Designing a minibinder against FlgN

The target is a FlgN protein from Eubacteriales, or possibly one domain of it. The site is a long, mostly helical surface that mixes hydrophobic patches with charged and polar side chains.

Target sequence: MDEIIACLEQKVLLLTKIWNLTKQIEVRCMEPEVELDQLLELRGIYIERVNKCNSLIQKLTKNFPAEQQEHLTRIFRQDLSDDQCNSNEERKILKLTRDCAEILQKAGALDKAARETLNKQCMELKEKINQFRKEEKDYTLYRNIK

Starting binder, 68 residues: MSKVEAIVSKLHLVKKLPLQWAKLYFILSLTSGGDDDEDEDEYEYYLDEIEELEDEIEEVVEEIRRRR

Structure prediction before any mutation:
């Protein structure tokens, strides 16, 4: 139980770092000349560390009897209330799982806002490309007439 | 041509962002056991739109180079 709690506390920390990087990405994607590569690289490092935390939690969970594994799986799915937890440790695990979900939801909203901003910029780029193709056709026609 | 180069640079960033988020979403969906197929379709559609735009830009750049 204590190792699973420690992994979840680390996961909260990593998701908090991802959330803060996503705030920076959302703000800076509006800039016409922006270097997001460093922010995306760092966020990718934290995402990989979340993956390692998840893998360790699953490994630690499998060390329990099958009945306890089923109970922990319900906690990770948030399929039960605090009253249905069998110990203070299980209530802590449920709280940390909810904290992770809340942080992910907030970061997801910011990532979605950044994606929507970038999609608008792609539509503007498509318009500029169409205008450029029109100008290129006009220039080519002018030269060929001569 | 600096305008075309700035556009190409921005498209690279536009592609990277949703790919990385999809990876995180997939990782977290595996641990929560949630339903993830509907979100995957949305990301794939978005990525297809980005690839189409990237292909259009590459065609324009190649057209300009051939005429030089």
């Amino acid at each position: 139980m204590d190792e699973i709690i420690a992994c979840l506390e680390q996961k909260v920390l990593l998701l908090t770092k991802i959330w803060n990087l996503t705030k920076q990405i959302e703000v800076r994607c509006m800039e016409p000349e922006v270097e997001l590569d460093q922010l995306l690289e760092l966020r990718g490092i934290y995402i990989e560390r979340v993956n390692k935390c998840n893998s360790l939690i699953q490994k630690l969970t499998k060390n329990f009897p099958a009945e306890q594994q089923e109970h922990l799986t319900r906690i990770f799915r948030q399929d039960l209330s605090d009253d249905q937890c069998n110990s203070n440790e299980e209530r802590k695990i449920l709280k940390l799982t909810r904290d992770c979900a809340e942080i992910l939801q907030k970061a997801g909203a910011l990532d979605k806002a950044a994606r929507e901003t970038l999609n608008k910029q792609c539509m503007e780029l498509k318009e500029k490309i169409n205008q450029f193709r029109k100008e290129e056709k006009d220039y080519t026609l002018y030269r060929n007439i001569k | 041509m600096s305008k075309v180069e700035a556009i190409v640079s921005k498209l690279h960033l536009v592609k990277k962002l949703p790919l990385q988020w999809a990876k995180l979403y997939f990782i977290l969906s595996l641990t929560s056991g949630g339903d993830d197929d509907e979100d995957e379709d949305e990301y794939e559609y978005y990525l297809d739109e980005i690839e189409e735009l990237e292909d259009e830009i590459e065609e324009v750049v190649e057209e300009i180079r051939r005429r030089r």

All structures and binding effects here are model predictions and should not be taken as experimental results. The binder has two helices, and the first makes most of the initial contacts. Each variant is built from the incumbent, the best design so far, and compared with it.

1. Briefly, what do Trp21Phe, Ser32Asp and Glu42Tyr do to binding? Little or nothing, by prediction, so the incumbent stays. In the binder's first helix, Phe21 keeps tryptophan's contacts with target Ala107, Gly108 and Asp111, and trades Leu104 for Ile18 and Arg43. The smaller ring seems an adequate substitute. Binder positions 32 and 42 only graze the target, before and after.

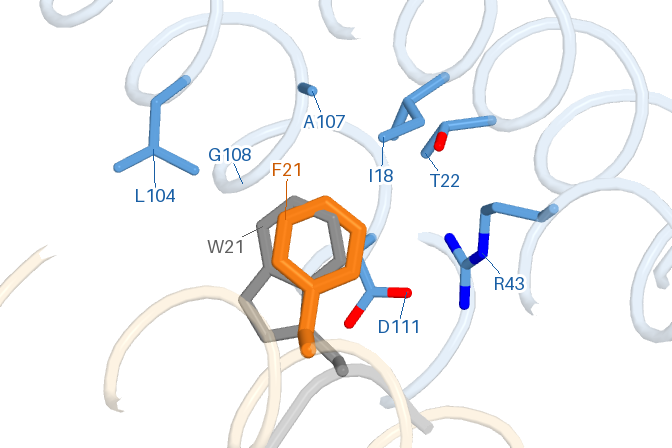
Trp21Phe near target Ile18, Arg43, Leu104 and Asp111, with the old side chain gray, the new one orange and target residues blue. The close-ups each come from a single predicted structure, whose polar contacts are dashed; only those that persist from model to model count as bonds in the text.

2. What are Lys23Arg and Ile27Asp likely to do to binding? Likely enhance it, and both carry forward. Midway along the first helix, Arg23 keeps lysine's salt bridge to target Glu48 and gives up packing on Ile47 for hydrogen bonds with Gly44 and Asn51. Where Ile27 rested on target Asn51, Asp27 forms a salt bridge with Lys11 and a hydrogen bond with Asn54. Polar partners appear to suit this stretch, though either edit could be responsible.

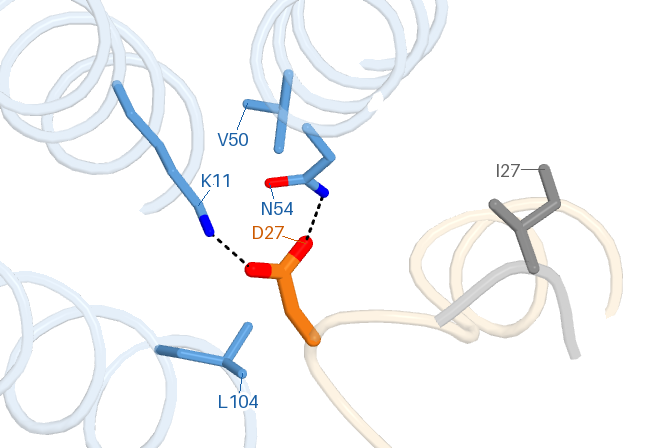
Ile27Asp with target Lys11, Val50 and Asn54, the old binder overlaid on the new pose.

3. Does the variant with Lys3Phe, Pro18Ala and Trp21Met bind less well than the incumbent? No, it is predicted to bind better, and it takes over. Lys3, at the start of the first helix, had no stable contact, whereas Phe3 lies against target Leu125, Lys128 and Ile129. Ala18 largely loses proline's contact with target Arg115, and Met21 retains only Asp111. The new hydrophobic packing may help, as may removing a proline from a helix, but the binder also shifts position and the causes cannot be separated.

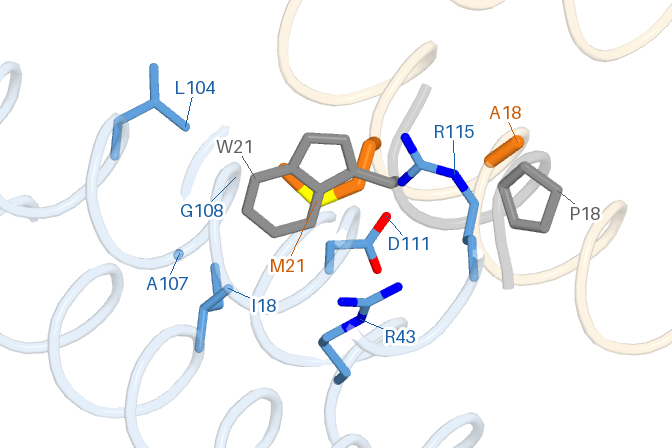
Trp21Met and Pro18Ala near target Arg43, Leu104, Asp111 and Arg115.

4. Do Lys10Ser and Leu17Phe make this binder stickier? No, it is predicted to be less sticky, and both are dropped. Lys10 hydrogen-bonded to target Gln121 and lay along Cys122 and Leu125, while the short serine hardly reaches the surface. Phe17 adds packing on target Ala114 and Leu118 but loses leucine's backbone hydrogen bond with Arg43. Lost reach at position 10 is a plausible cause, though the bulkier ring may also contribute.

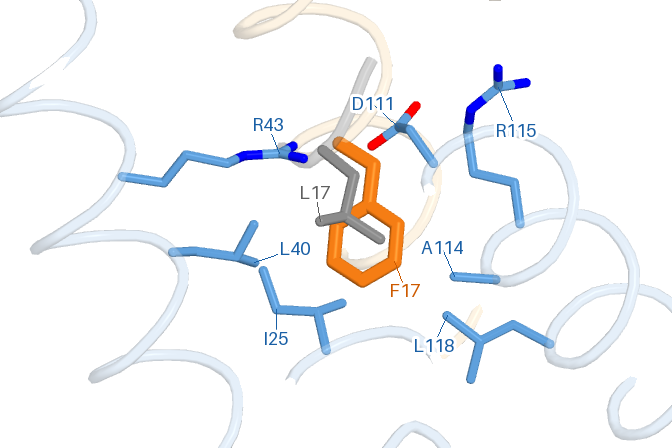
Leu17Phe among target Ile25, Leu40, Ala114, Arg115 and Leu118.

5. Does the variant with Asp35Lys and Tyr46Phe hold on to the target more tightly? Seemingly not; its predicted grip stays similar, and the incumbent remains. Binder loop position 35 goes from no lasting contact to brushing target Arg77. In the second helix, Phe46 still packs on target Arg115 but lacks tyrosine's hydrogen bond to it, suggesting that the hydroxyl is dispensable.

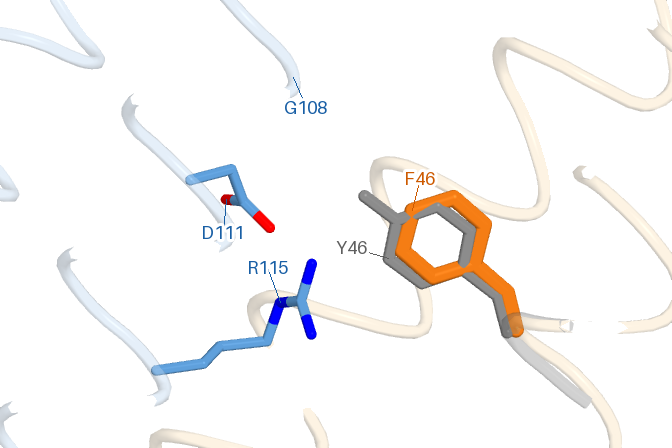
Tyr46Phe near target Gly108, Asp111 and Arg115.

6. In short, how do Ile7Ser and Leu13Ile affect binding? They impair it severely in the prediction, and neither is kept. Binder Ile7 packed on target Cys122, Leu125 and Lys126, and Leu13 on the target's loop residues Val34 and Leu36. The variant adopts a different pose, with Ser7 against target Arg115 and Ile13 out of steady contact. Replacing a hydrophobic anchor with a small polar group could explain this, but so might the altered branching at position 13.

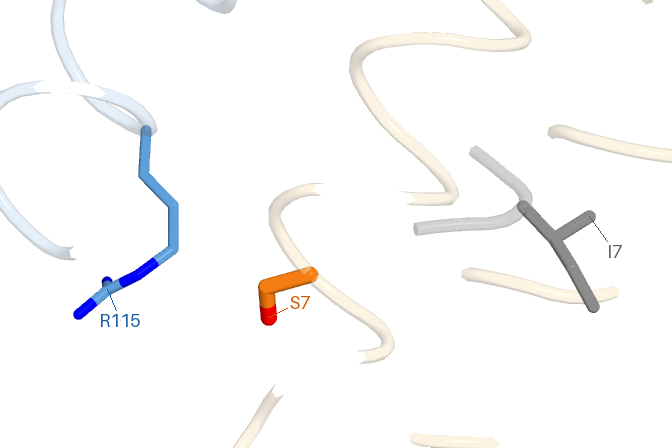
Ile7Ser with target Arg115, the old binder overlaid on the new pose.

7. What are Lys10Arg and Thr31Leu likely to do to binding? Likely strengthen it, making this the new incumbent. Arg10 preserves lysine's hydrogen bond to target Gln121 and its packing on Cys122 and Leu125. Near the end of the first helix, Thr31 touched target Asn54 and Gln58, whereas Leu31 reaches the hydrophobic Ile57 and Phe76. That match is the more obvious explanation, although it is not tested alone.

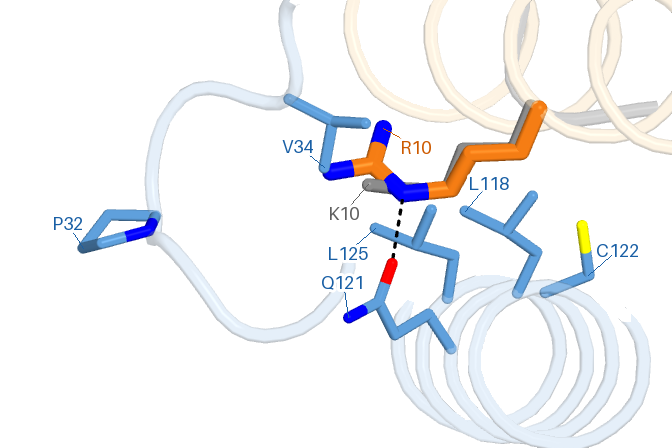
Lys10Arg beside target Leu118, Gln121, Cys122 and Leu125.

8. Does the variant with Met21Phe, Tyr25Trp and Arg67Pro bind less well? No, it is predicted to bind about as well, and the incumbent stands. Phe21 extends methionine's contact with target Asp111 to Arg43, Leu104, Ala107 and Gly108. Trp25 sits on target Leu104 as tyrosine did. Pro67, at the binder's far end, removes a positive charge near target Arg133 and makes no stable contact. These changes look favorable, and the contacts do not explain why nothing is gained.

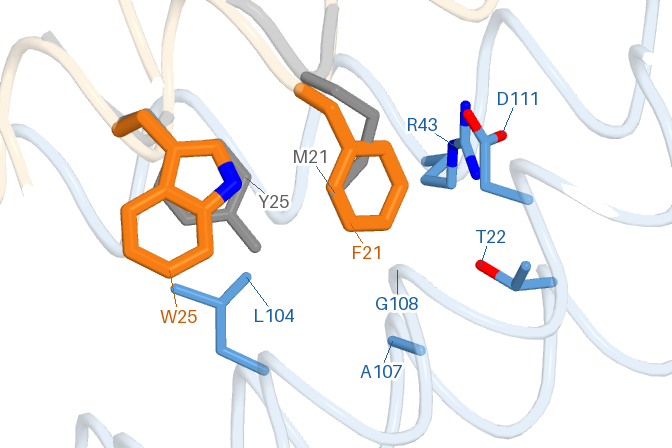
Met21Phe and Tyr25Trp near target Arg43, Leu104, Gly108 and Asp111.

9. Do Leu17Ile and Ala18Ile make the binder stickier? No, less sticky in the model, so they are set aside. Ile17 still touches target Leu40 and Arg115 but loses Ile25. Ile18 packs on target Arg115, which alanine only skimmed, while binder Tyr46 loses its hydrogen bond to that arginine. Both new residues branch close to the backbone, which may suit this helix and its packing less well.

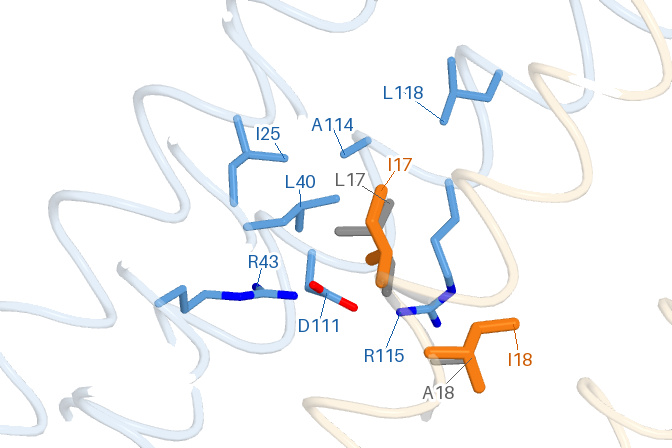
Leu17Ile and Ala18Ile near target Ile25, Leu40, Arg43 and Arg115.

10. Does the variant with Leu17Val, Tyr25Leu and Leu30Gln hold on more tightly? Seemingly not; its predicted grip loosens, and the incumbent stays. Val17, like isoleucine, misses target Ile25. Leu25 keeps the contact with target Leu104, and Gln30 keeps the backbone hydrogen bond with target Gln58. Phenylalanine, isoleucine and valine at binder position 17 have all appeared in poorer variants, hinting that leucine's shape fits best, though each came with other edits.

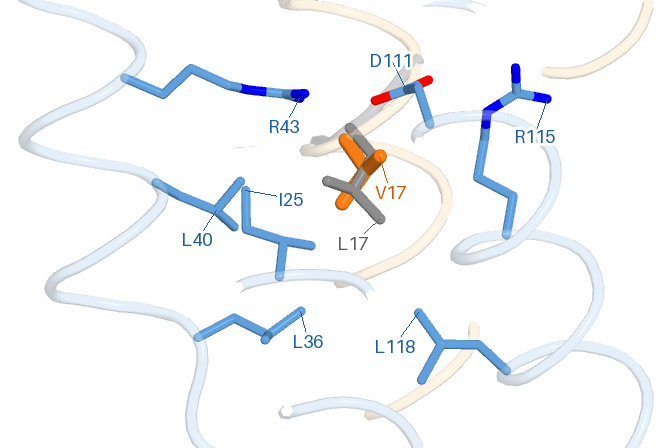
Leu17Val among target Ile25, Leu40, Arg43 and Arg115.

11. Briefly, what do Phe3Val and Glu56Asp do to binding? They have no clear predicted effect and are not adopted. Val3 keeps the packing on target Leu125 and Ile129 but no longer reaches Lys128. In the second helix, Asp56 maintains glutamate's salt bridge with target Lys126. Both positions seem to tolerate a shorter side chain of similar chemistry.

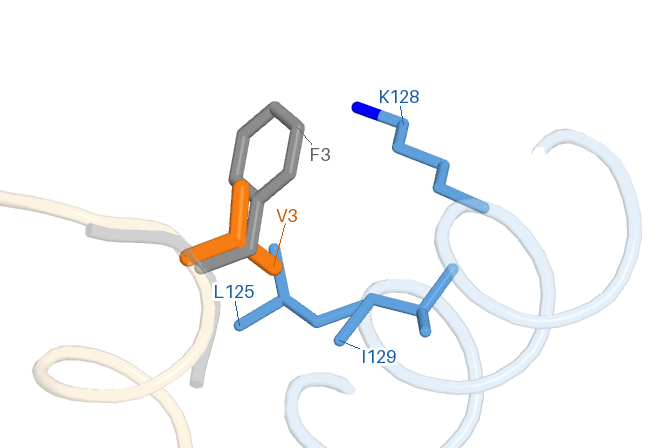
Phe3Val beside target Leu125, Lys128 and Ile129.

12. What are Leu24Gln and Arg67Asp likely to do to binding? Likely diminish it greatly, so both are discarded. Binder Leu24 nestled among target Leu15, Ile47, Val50 and Leu104. The variant takes a different pose, where Gln24 still touches Ile47 but hydrogen-bonds to Arg43 and the backbone of Leu40. Asp67 loses contact with target Arg133 instead of pairing with it. Since position 67 lost that contact without harm in variant 8, a polar amide at the hydrophobic patch is the likelier cause.

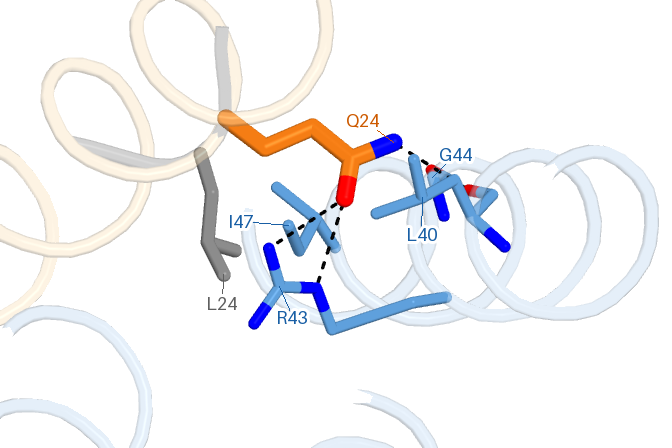
Leu24Gln with target Leu40, Arg43 and Ile47, the old binder overlaid on the new pose.

13. Does the variant with Gln20Leu and Leu31Pro bind less well than the incumbent? Yes, less well by prediction, and it is dropped. Leu20 packs on target Leu40 but cannot make glutamine's hydrogen bonds to Arg43 and the Leu40 backbone, and it loses Ile47. Pro31 leaves target Ile57 and Phe76 and only grazes Gln58. Binder residues 30 and 32 lose contacts too, as might happen if proline distorts the end of the helix. Either edit could account for the decline.

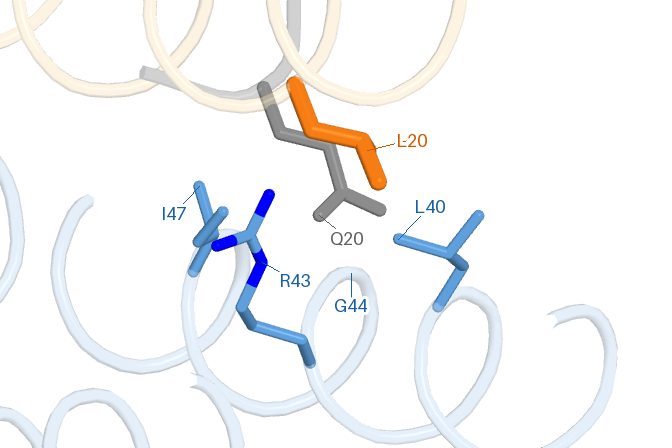
Gln20Leu near target Leu40, Arg43, Gly44 and Ile47.

14. Do Asp27Lys, Tyr46Glu and Glu49Asp make the binder stickier? No, the model finds it less sticky, and none is retained. Lys27 still rests on target Asn51 but loses the hydrogen bond that aspartate makes there in the incumbent. Glu46 replaces tyrosine's hydrogen bond to target Arg115 with a salt bridge, while the shorter Asp49 loses its own bridge to that arginine. With one bridge exchanged for another, the charge reversal at position 27 is a reasonable but unproven suspect.

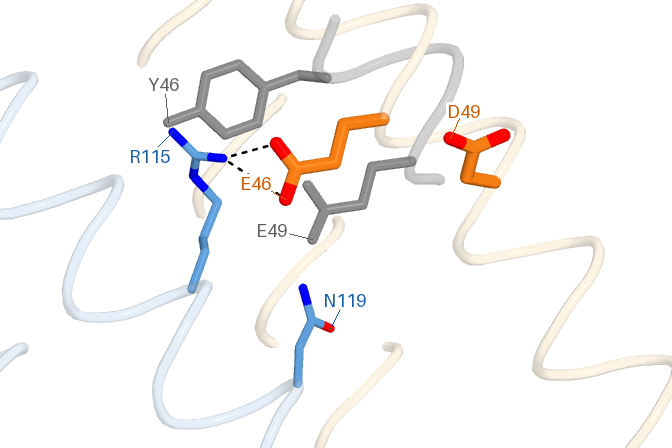
Tyr46Glu and Glu49Asp with target Arg115 and Asn119, the old binder overlaid on the new pose.

15. Does the variant with Val14Met and Ser32Gln hold on more tightly? Seemingly yes; its predicted grip tightens, and it becomes the incumbent. Met14 keeps valine's packing on target Arg115 and Leu118 and extends to Asn119. Ser32 merely rested on target Arg77, whereas Gln32 packs on both Phe76 and Arg77 and forms hydrogen bonds with them involving the backbone. Greater reach may help at either position.

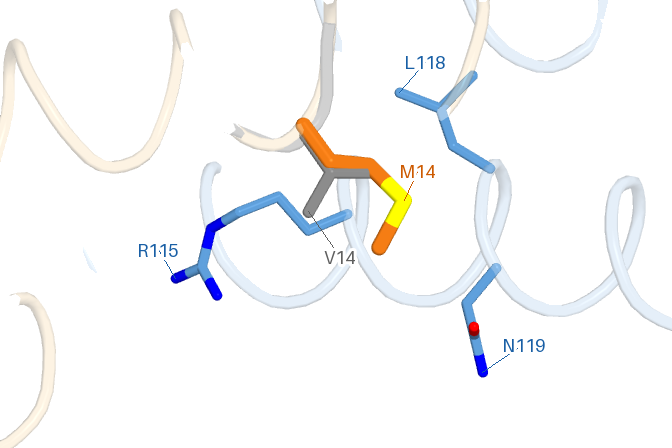
Val14Met beside target Arg115, Leu118 and Asn119.

16. In short, how do Phe3Ile, Lys16Ser and Leu24Asp affect binding? They impair it badly in the prediction, and the incumbent stays. Ile3 leaves target Leu125, Lys128 and Ile129 for Phe132, and Ser16 loses lysine's packing on target Leu40. Asp24 forms a salt bridge with target Arg43 and keeps Ile47, but abandons Val50 and Leu104. Together with variant 12, this suggests that polar bonds cannot replace hydrophobic packing at binder position 24, though neither variant isolates that edit.

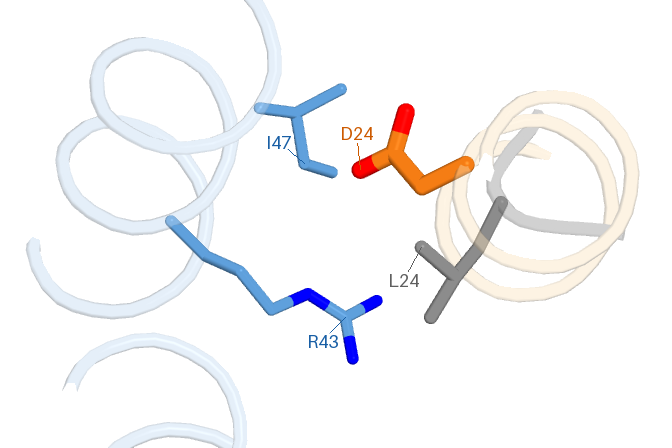
Leu24Asp with target Arg43 and Ile47, the old binder overlaid on the new pose.

The best design overall is variant 15, which is predicted to bind far better than the start and has a confidently modelled interface. It carries Lys3Phe, Lys10Arg, Val14Met, Pro18Ala, Trp21Met, Lys23Arg, Ile27Asp, Thr31Leu and Ser32Gln.

Final sequence: MSFVEAIVSRLHLMKKLALQMARLYFDLSLLQGGDDDEDEDEYEYYLDEIEELEDEIEEVVEEIRRRR

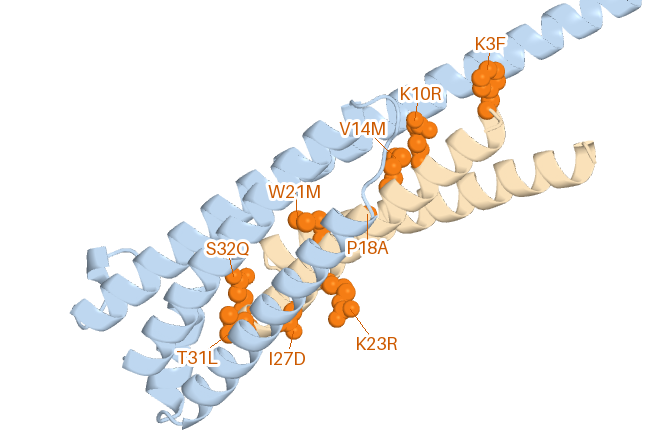
The whole final complex, with the target pale blue, the binder pale orange and side chains that differ from the start as orange spheres.

So what does this target want from a binder? The predictions favor a long first helix with hydrophobic side chains spaced along it. These are Phe3 or Val3 and Ile7 around target Leu125, Leu13 on Leu36, Met14 on Leu118, Leu17 on Ile25 and Leu40, Leu24 on Ile47, Val50 and Leu104, and Leu31 on Ile57 and Phe76.

Among these, they favor polar residues that reach a partner: binder Arg10 to target Gln121, Gln20 to Arg43, Arg23 to Glu48, Asp27 near Asn51, and Gln32 to Phe76 and Arg77. On the second helix, acidic residues at 49, 56 and 63 meet target Arg115, Lys126 and Arg133. Binder position 21 appears tolerant, and added packing there brings no clear benefit.

The predictions argue most strongly against polar residues at binder positions 7 and 24. They also disfavor replacing Leu17 or Gln20, shortening position 10 to serine, and placing lysine at 27 or proline at 31. Because every variant combines edits, each of these single-position preferences remains an inference.